Biochemist: A proline sits in a loop just ahead of a strand on our target, a histidine kinase from Aliarcobacter, possibly a single domain of it. The target sequence is MNKKVSTILGSFHENQYSQVILNLLTNAKDVLVLRNIDNPSIKIVLDTKKDRSIVYISDNGGGIEEDKKDLIFEPYFTTKQKGSGIGLYMSKMIIEKHFKGKIEVENTKVGATFIVYS

The starting design, an 80-residue minibinder, is MNLEYISKDGRMKIRLLSPYIIEILWILDPNKPSYRLKIIIISKSGVSLEEHYKEMTKIENAFRVAAKAAKLVYRKVKSQ

A model of the two together, with the target as the first chain:
Amino acid sequence: MNKKVSTILGSFHENQYSQVILNLLTNAKDVLVLRNIDNPSIKIVLDTKKDRSIVYISDNGGGIEEDKKDLIFEPYFTTKQKGSGIGLYMSKMIIEKHFKGKIEVENTKVGATFIVYS
Amino acid sequence: MNLEYISKDGRMKIRLLSPYIIEILWILDPNKPSYRLKIIIISKSGVSLEEHYKEMTKIENAFRVAAKAAKLVYRKVKSQ
Repeated sequence: MNKKVSTILGSFHENQYSQVILNLLTNAKDVLVLRNIDNPSIKIVLDTKKDRSIVYISDNGGGIEEDKKDLIFEPYFTTKQKGSGIGLYMSKMIIEKHFKGKIEVENTKVGATFIVYS
Repeated sequence: MNLEYISKDGRMKIRLLSPYIIEILWILDPNKPSYRLKIIIISKSGVSLEEHYKEMTKIENAFRVAAKAAKLVYRKVKSQ
């Protein structure tokens, strides 16, 4: 009985987490396509530190403009996506509120890296 | 053992390069077959991707949703 309830709740969390991964991948893909990046690539790195899962999602899409880094996680922010504009905001809310984790972004030499702690 | 999966229309190919590395090549626009997005999934910390099964399941779900949206049907080409 208790295992059945726990499995249902766990499965619900997995769907939300998958949505975060999908949103981050789609964001990277859209930037790569919009900017017509030569040899477009995304790297996903899986790591574990102190029993916490860490997922890095990096692209070679040229990074995030400095004046937008504080804005990309705000509601309804969008630069290049049609429709909702709430993918990164919702991803942050899911990770921080439901998984008690953290989502961050950094620029690299060739693009952006999103870091998901869960 | 290297596992390869290719979508029905050939636009997505997935290869297990090692227990720690998966490579995905994805033609996003069928009208631009030379423009291929490369996605690499790597396990750090000496743990295989299979041992990261919770994360890999969630990533697989995300790709399955993305492939369905792109009307991709992939099939297993090589397996054990």

How do they meet?

Structural biologist: Binder Y35 rests on that proline, target P40. The binder's fourth strand pairs, backbone to backbone, with the target from P40 to L46, and binder helices lie alongside. All structures here, and all verdicts on whether binding rises, falls or holds, are computed rather than measured.

Biochemist: Does the binder change S34D favour or disfavour binding?

Structural biologist: It is predicted to do neither. Serine and aspartate both lack a lasting target contact in this loop. The starting design remains the parent, the best so far, on which each mutant is built.

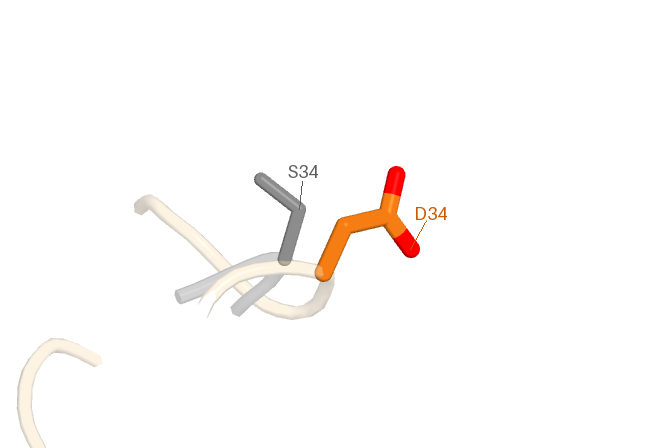
S34D, with the old side chain gray and the new one orange; target residues, otherwise blue, are too distant to appear. The close-ups each come from a single predicted structure, whose polar contacts are dashed; the text follows the consensus of the predictions, so the two can differ.

Biochemist: Were the binder to carry L28Q, how would it fare?

Structural biologist: Likely far worse than the parent. This loop leucine lies against target K29, whereas glutamine only grazes target V33. The pose shifts, and binder Y35 and K38 lose hydrogen bonds to target I37 and P40. A polar amide probably suits this greasy spot poorly.

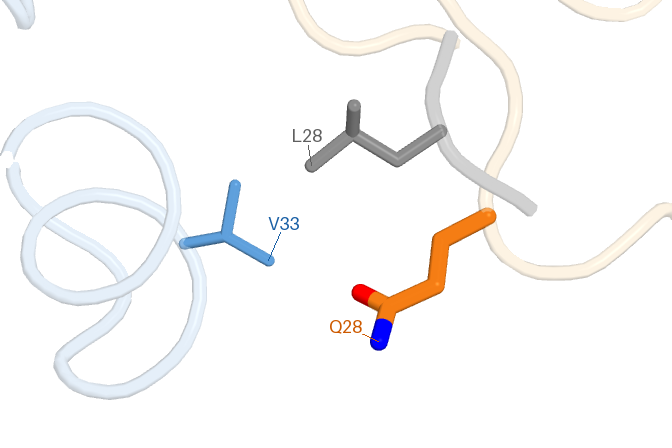
L28Q near target V33, with the old binder overlaid on the new pose.

Biochemist: Gain, loss or no difference from I40Y/L49A/F63L?

Structural biologist: A large predicted loss. Binder strand position 40 keeps its backbone bond to target I44 but loses the one to target I42. On the binder's second helix, L63 gives up phenylalanine's contact with target I44, and loop residue A49 no longer brushes target L46. No single change can take the blame.

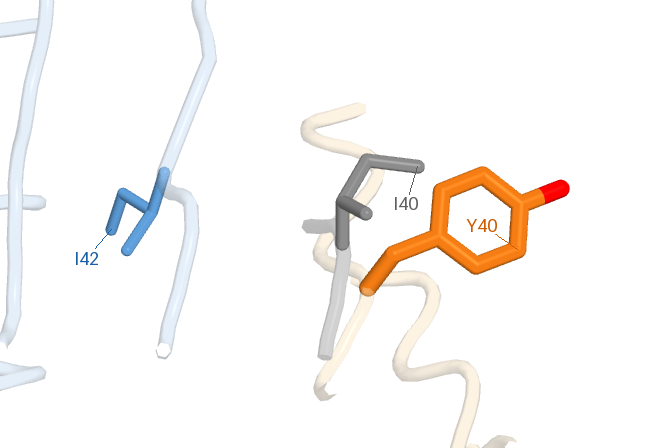
I40Y beside target I42.

Biochemist: Is Y35Q/I42M/L49W harmful or helpful to the complex?

Structural biologist: Very harmful, by prediction. Binder Q35 loses tyrosine's packing against target P40 and its hydrogen bonds to the backbone of target L32 and I37. Binder M42 keeps the strand pairing but leaves target K43, and W49 finds no partner. Losing the tyrosine is a plausible cause, though it isn't isolated.

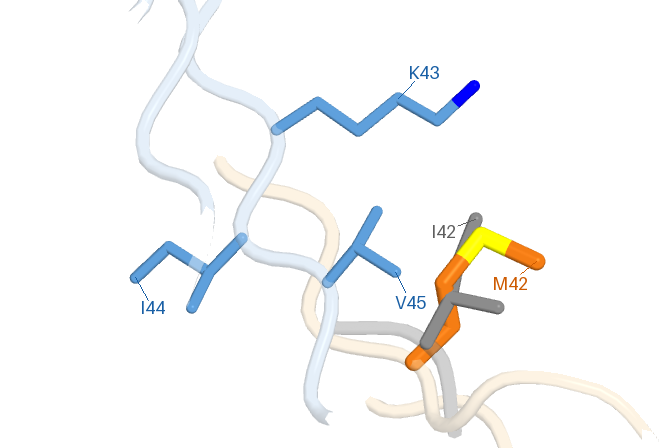
I42M with target K43, I44 and V45.

Biochemist: Does L28A favour or disfavour binding?

Structural biologist: It strongly disfavours predicted binding. Alanine loses the contact with target K29, and binder Y35 again loses its bond to target I37. Since glutamine also fails, this pose seems to need hydrophobic bulk here, perhaps to cover the lysine's hydrocarbon stem.

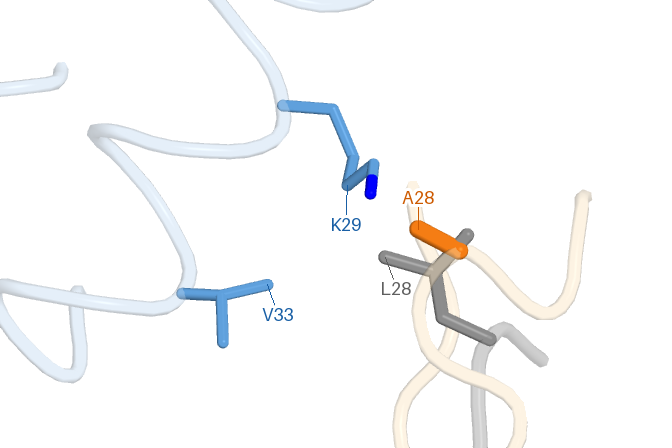
L28A with target K29 and V33.

Biochemist: How would a K58H mutant fare against the parent?

Structural biologist: Likely better, and it becomes the parent. This first-helix position loses a backbone hydrogen bond with target S18, and histidine makes no stable contact, so its own contacts don't explain the gain. The pose shifts: binder I42, F63 and A67 pick up target V45, K29 and S18, respectively, while binder L28 leaves target K29.

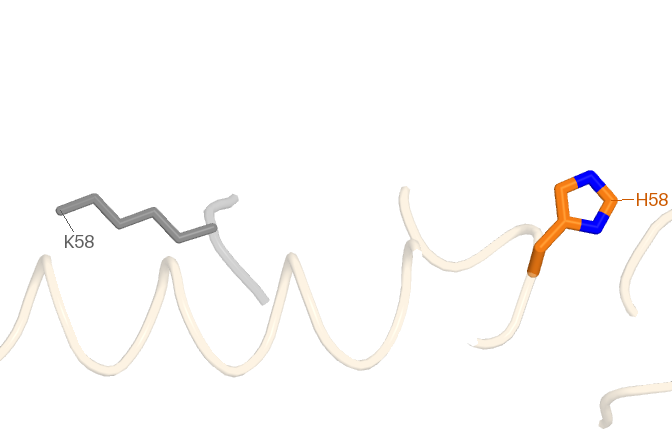
K58H, with the old binder superimposed on the new pose.

Biochemist: Is L37M/F63Y/A69K a gain, a loss or neither?

Structural biologist: A large computed loss, with a shifted pose. Binder F63 nestles against target L25, T26 and K29 in the parent, and tyrosine holds none of them. On the binder strand, M37 trades target S41 for K29 and L32, while helix residue K69 skims target S84 instead of L46. Added polarity on the helix may hurt, but the changes are confounded.

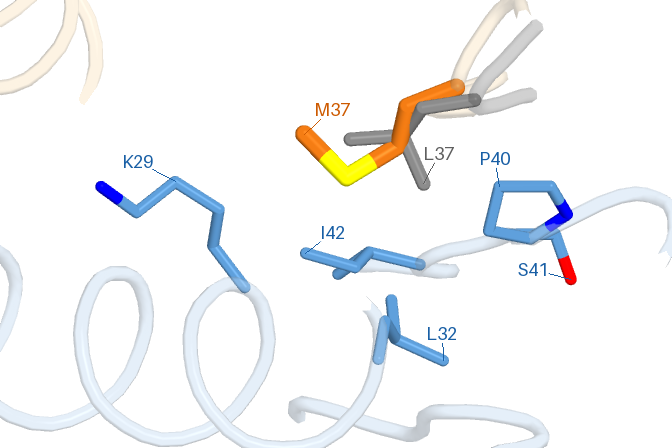
L37M among target K29, L32, P40, S41 and I42.

Biochemist: Does V73I help or harm?

Structural biologist: It is modelled as roughly neutral, so the parent stays. Both branched side chains reach target L46 from the second helix, and binder Y74 adds a contact with target S53 without evident benefit.

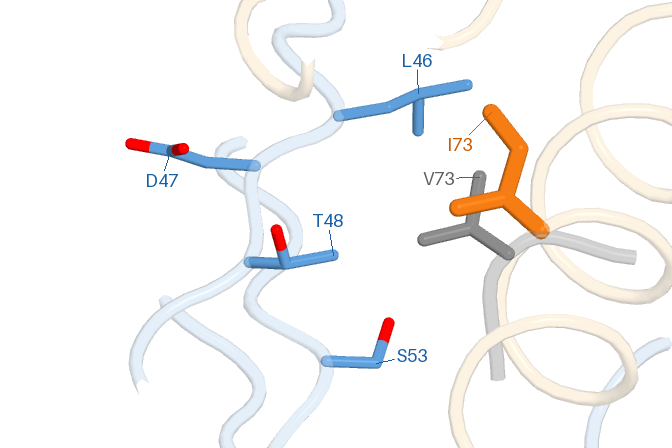
V73I with target L46, D47, T48 and S53.

Biochemist: Is binding favoured or disfavoured by L28M/R36Y/S45R?

Structural biologist: Neither, in the prediction. All three loop positions stay at the fringe: binder M28 grazes target V33 and P40, binder Y36 target P40, and binder R45 target T48. A salt bridge appears between binder K44 and target D47, but brings no net advantage.

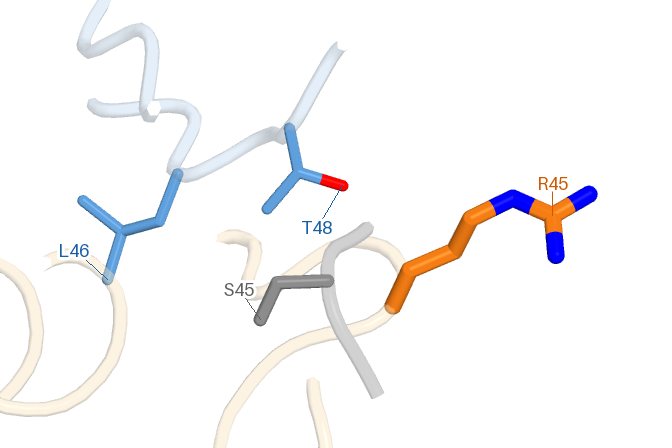
S45R near target L46 and T48.

Biochemist: Were the binder to carry L37F, how would it compare?

Structural biologist: Likely on par with the parent. Leucine contacts target P40, S41 and I42. Phenylalanine keeps the proline but turns to K29, L32 and V33 on the target helix, apparently an even exchange.

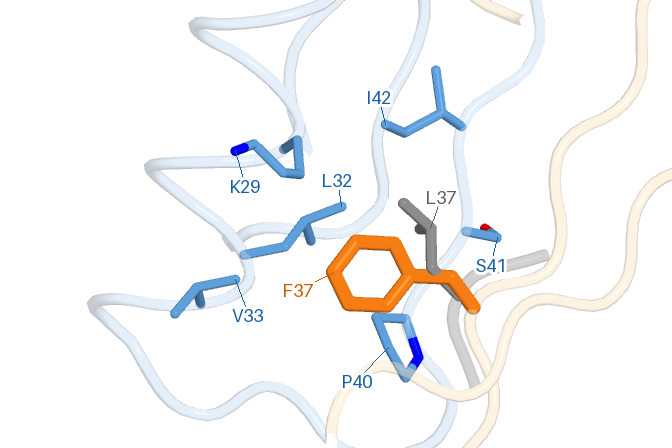
L37F among target K29, L32, V33, P40, S41 and I42.

Biochemist: Gain, loss or no difference from L37R/R64A/A70G?

Structural biologist: A large predicted loss. Binder R37 contacts target L32 and P40 but drops S41 and I42. On the second helix, binder A64 and G70 lose target L22 and I21, respectively. The pose moves, and binder Y35 comes off target P40. Lost packing, a charge among hydrophobic residues and a helix loosened by glycine could each contribute.

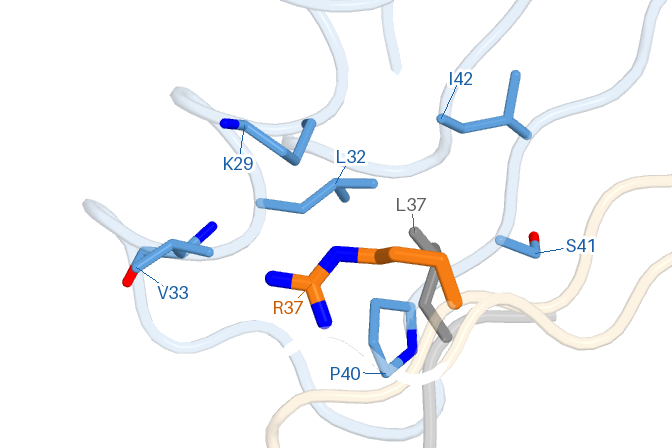
L37R among target K29, L32, V33, P40, S41 and I42.

Biochemist: Is V73P harmful or helpful?

Structural biologist: It is predicted to be very harmful. The contact with target L46 disappears, the pose shifts, and binder F63 and A67 lose target K29 and S18. Unlike valine or isoleucine, proline cannot donate a backbone hydrogen bond, so it probably distorts the helix.

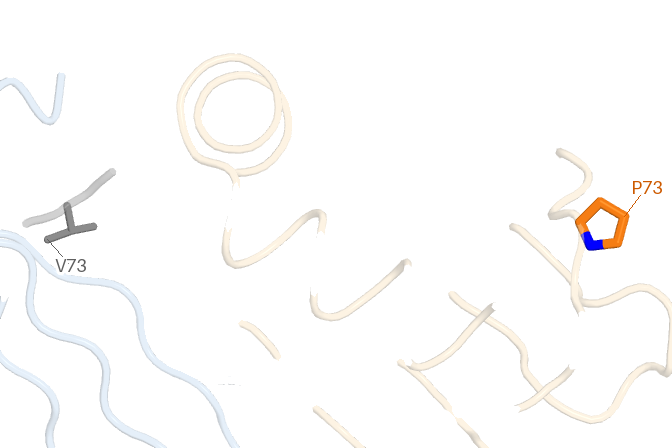
V73P, with the old binder overlaid on the new pose.

Biochemist: Does Y35A/I39T/I42P favour or disfavour binding?

Structural biologist: It heavily disfavours modelled binding. The pose shifts, and none of the new residues holds a target contact. Binder position 35 loses target I37 and P40, position 39 its faint touch on the target strand, and position 42 both its packing and its backbone bonds to target I44 and L46. Proline plausibly breaks the pairing, though its share is unknown.

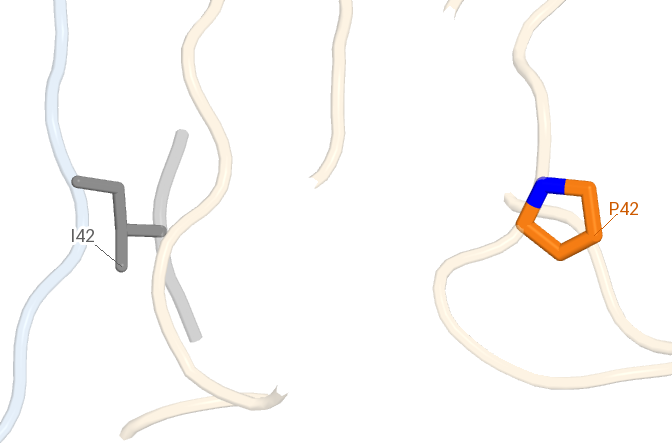
I42P, with the old binder superimposed on the new pose.

Biochemist: How would the binder fare with L28F?

Structural biologist: Likely level with the parent. In this parent, leucine only brushes target V33 and P40. Phenylalanine settles more firmly against V33, but the extra bulk seems merely tolerated.

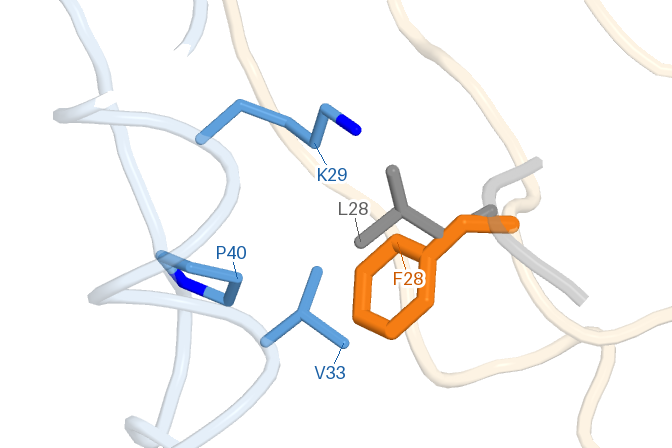
L28F with target K29, V33 and P40.

Biochemist: Gain, loss or neither from S34D/R36Q/K71L?

Structural biologist: A predicted gain, and this mutant becomes the parent. The changed residues' contacts hardly explain it: binder D34 stays clear of the target, Q36 still grazes target P40, and L71 lies against target E14 as lysine does. Elsewhere, binder L28 regains target K29, binder Y35 regains its bond to target L32, and binder S45 pairs with the backbone of target L46. S34D alone is neutral in the starting design, and no one change can be credited.

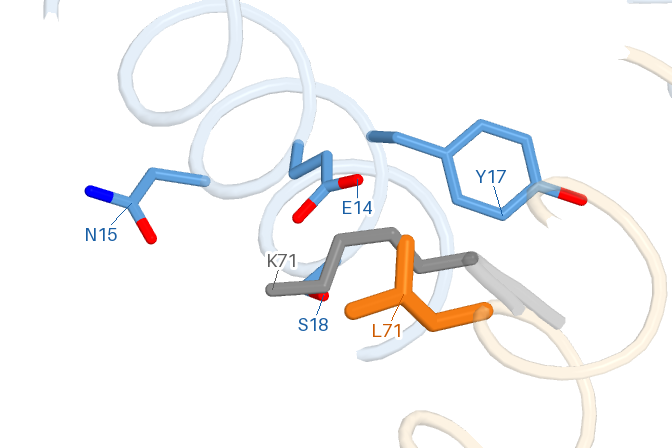
K71L with target E14, N15, Y17 and S18.

Biochemist: Is L71R helpful or harmful?

Structural biologist: Neither; it is computed to be about neutral, so leucine stays. Arginine replaces packing against target E14 with a hydrogen bond to target S18. This helix position appears to accept either chemistry.

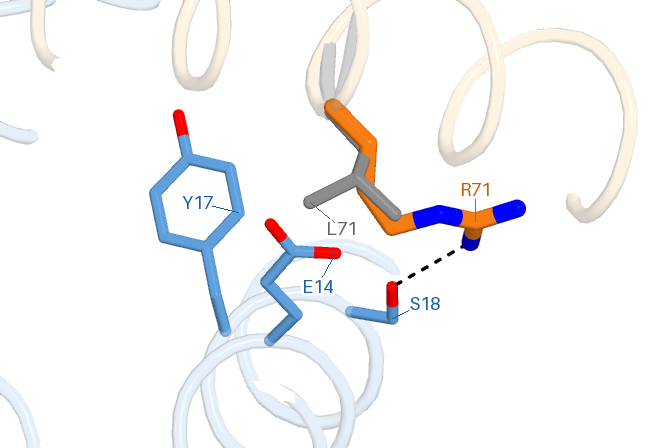
L71R with target E14, Y17 and S18.

Biochemist: Does I42L/F63W/R75Q favour or disfavour binding?

Structural biologist: It is expected to do neither. Binder L42 keeps the strand pairing and target V45, though not K43. Binder W63 retains target L25, K29 and I42, but not T26. Further along that helix, Q75 replaces the salt bridge to target E14 with a hydrogen bond. Each seems to preserve enough of the old role.

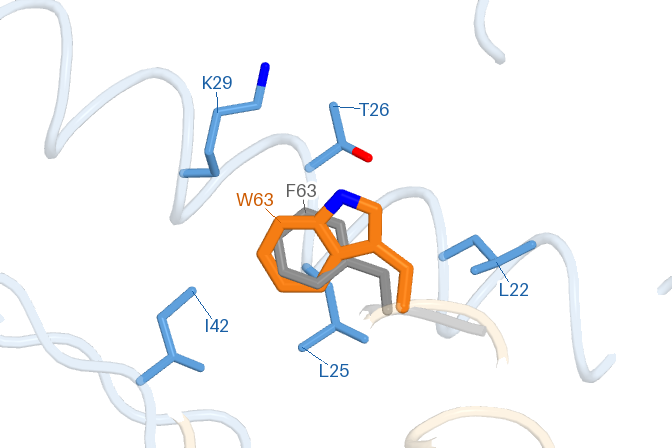
F63W among target L22, L25, T26, K29 and I42.

Biochemist: Were the binder to carry L37I/A70S/R75K, how would it fare?

Structural biologist: Likely on par with the parent, which stays. Binder I37 keeps target P40 and I42, the still small S70 meets target Y17 as well as I21, and K75 preserves the salt bridge to target E14.

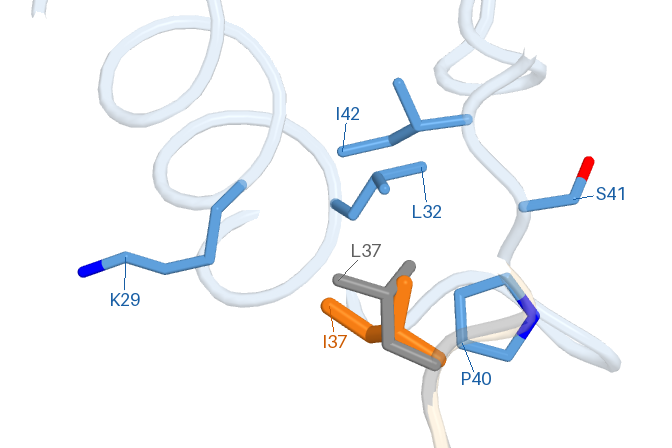
L37I among target K29, L32, P40, S41 and I42.

Biochemist: Which design comes out best overall?

Structural biologist: The one carrying S34D/R36Q/K58H/K71L, predicted to be far better than the start, with a confidently modelled interface. Its sequence is MNLEYISKDGRMKIRLLSPYIIEILWILDPNKPDYQLKIIIISKSGVSLEEHYKEMTHIENAFRVAAKAALLVYRKVKSQ

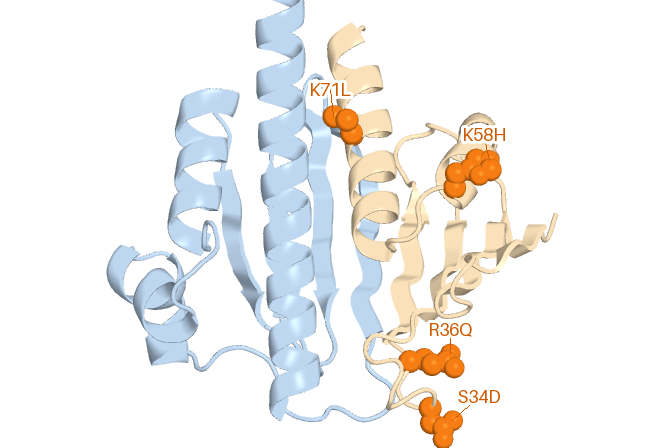
The final complex, with the target pale blue, the binder pale orange and side chains that differ from the start as orange spheres.

Biochemist: What does this target want from a binder?

Structural biologist: The predictions favour a paired strand with a helix packed beside it. Binder K38, I40, I42, K44 and S45 bond to the target backbone from P40 to L46, with isoleucine or leucine serving at binder position 42. Nearby, they favour binder Y35 over target P40, and sizeable hydrophobic residues at binder positions 28 and 37.

On the binder helix, they favour phenylalanine or tryptophan at 63 against target L25 and K29, alanine or serine at 70 against target I21, and valine or isoleucine at 73 against target L46. A long polar or positive side chain at 75 suits target E14, while binder position 71 is permissive.

They argue against proline at binder position 73 and, at least in the starting pose, alanine or glutamine at 28. Proline in the pairing strand, removal of Y35, arginine at 37, leucine or tyrosine at 63 and glycine at 70 also look risky, though each appears only alongside other changes.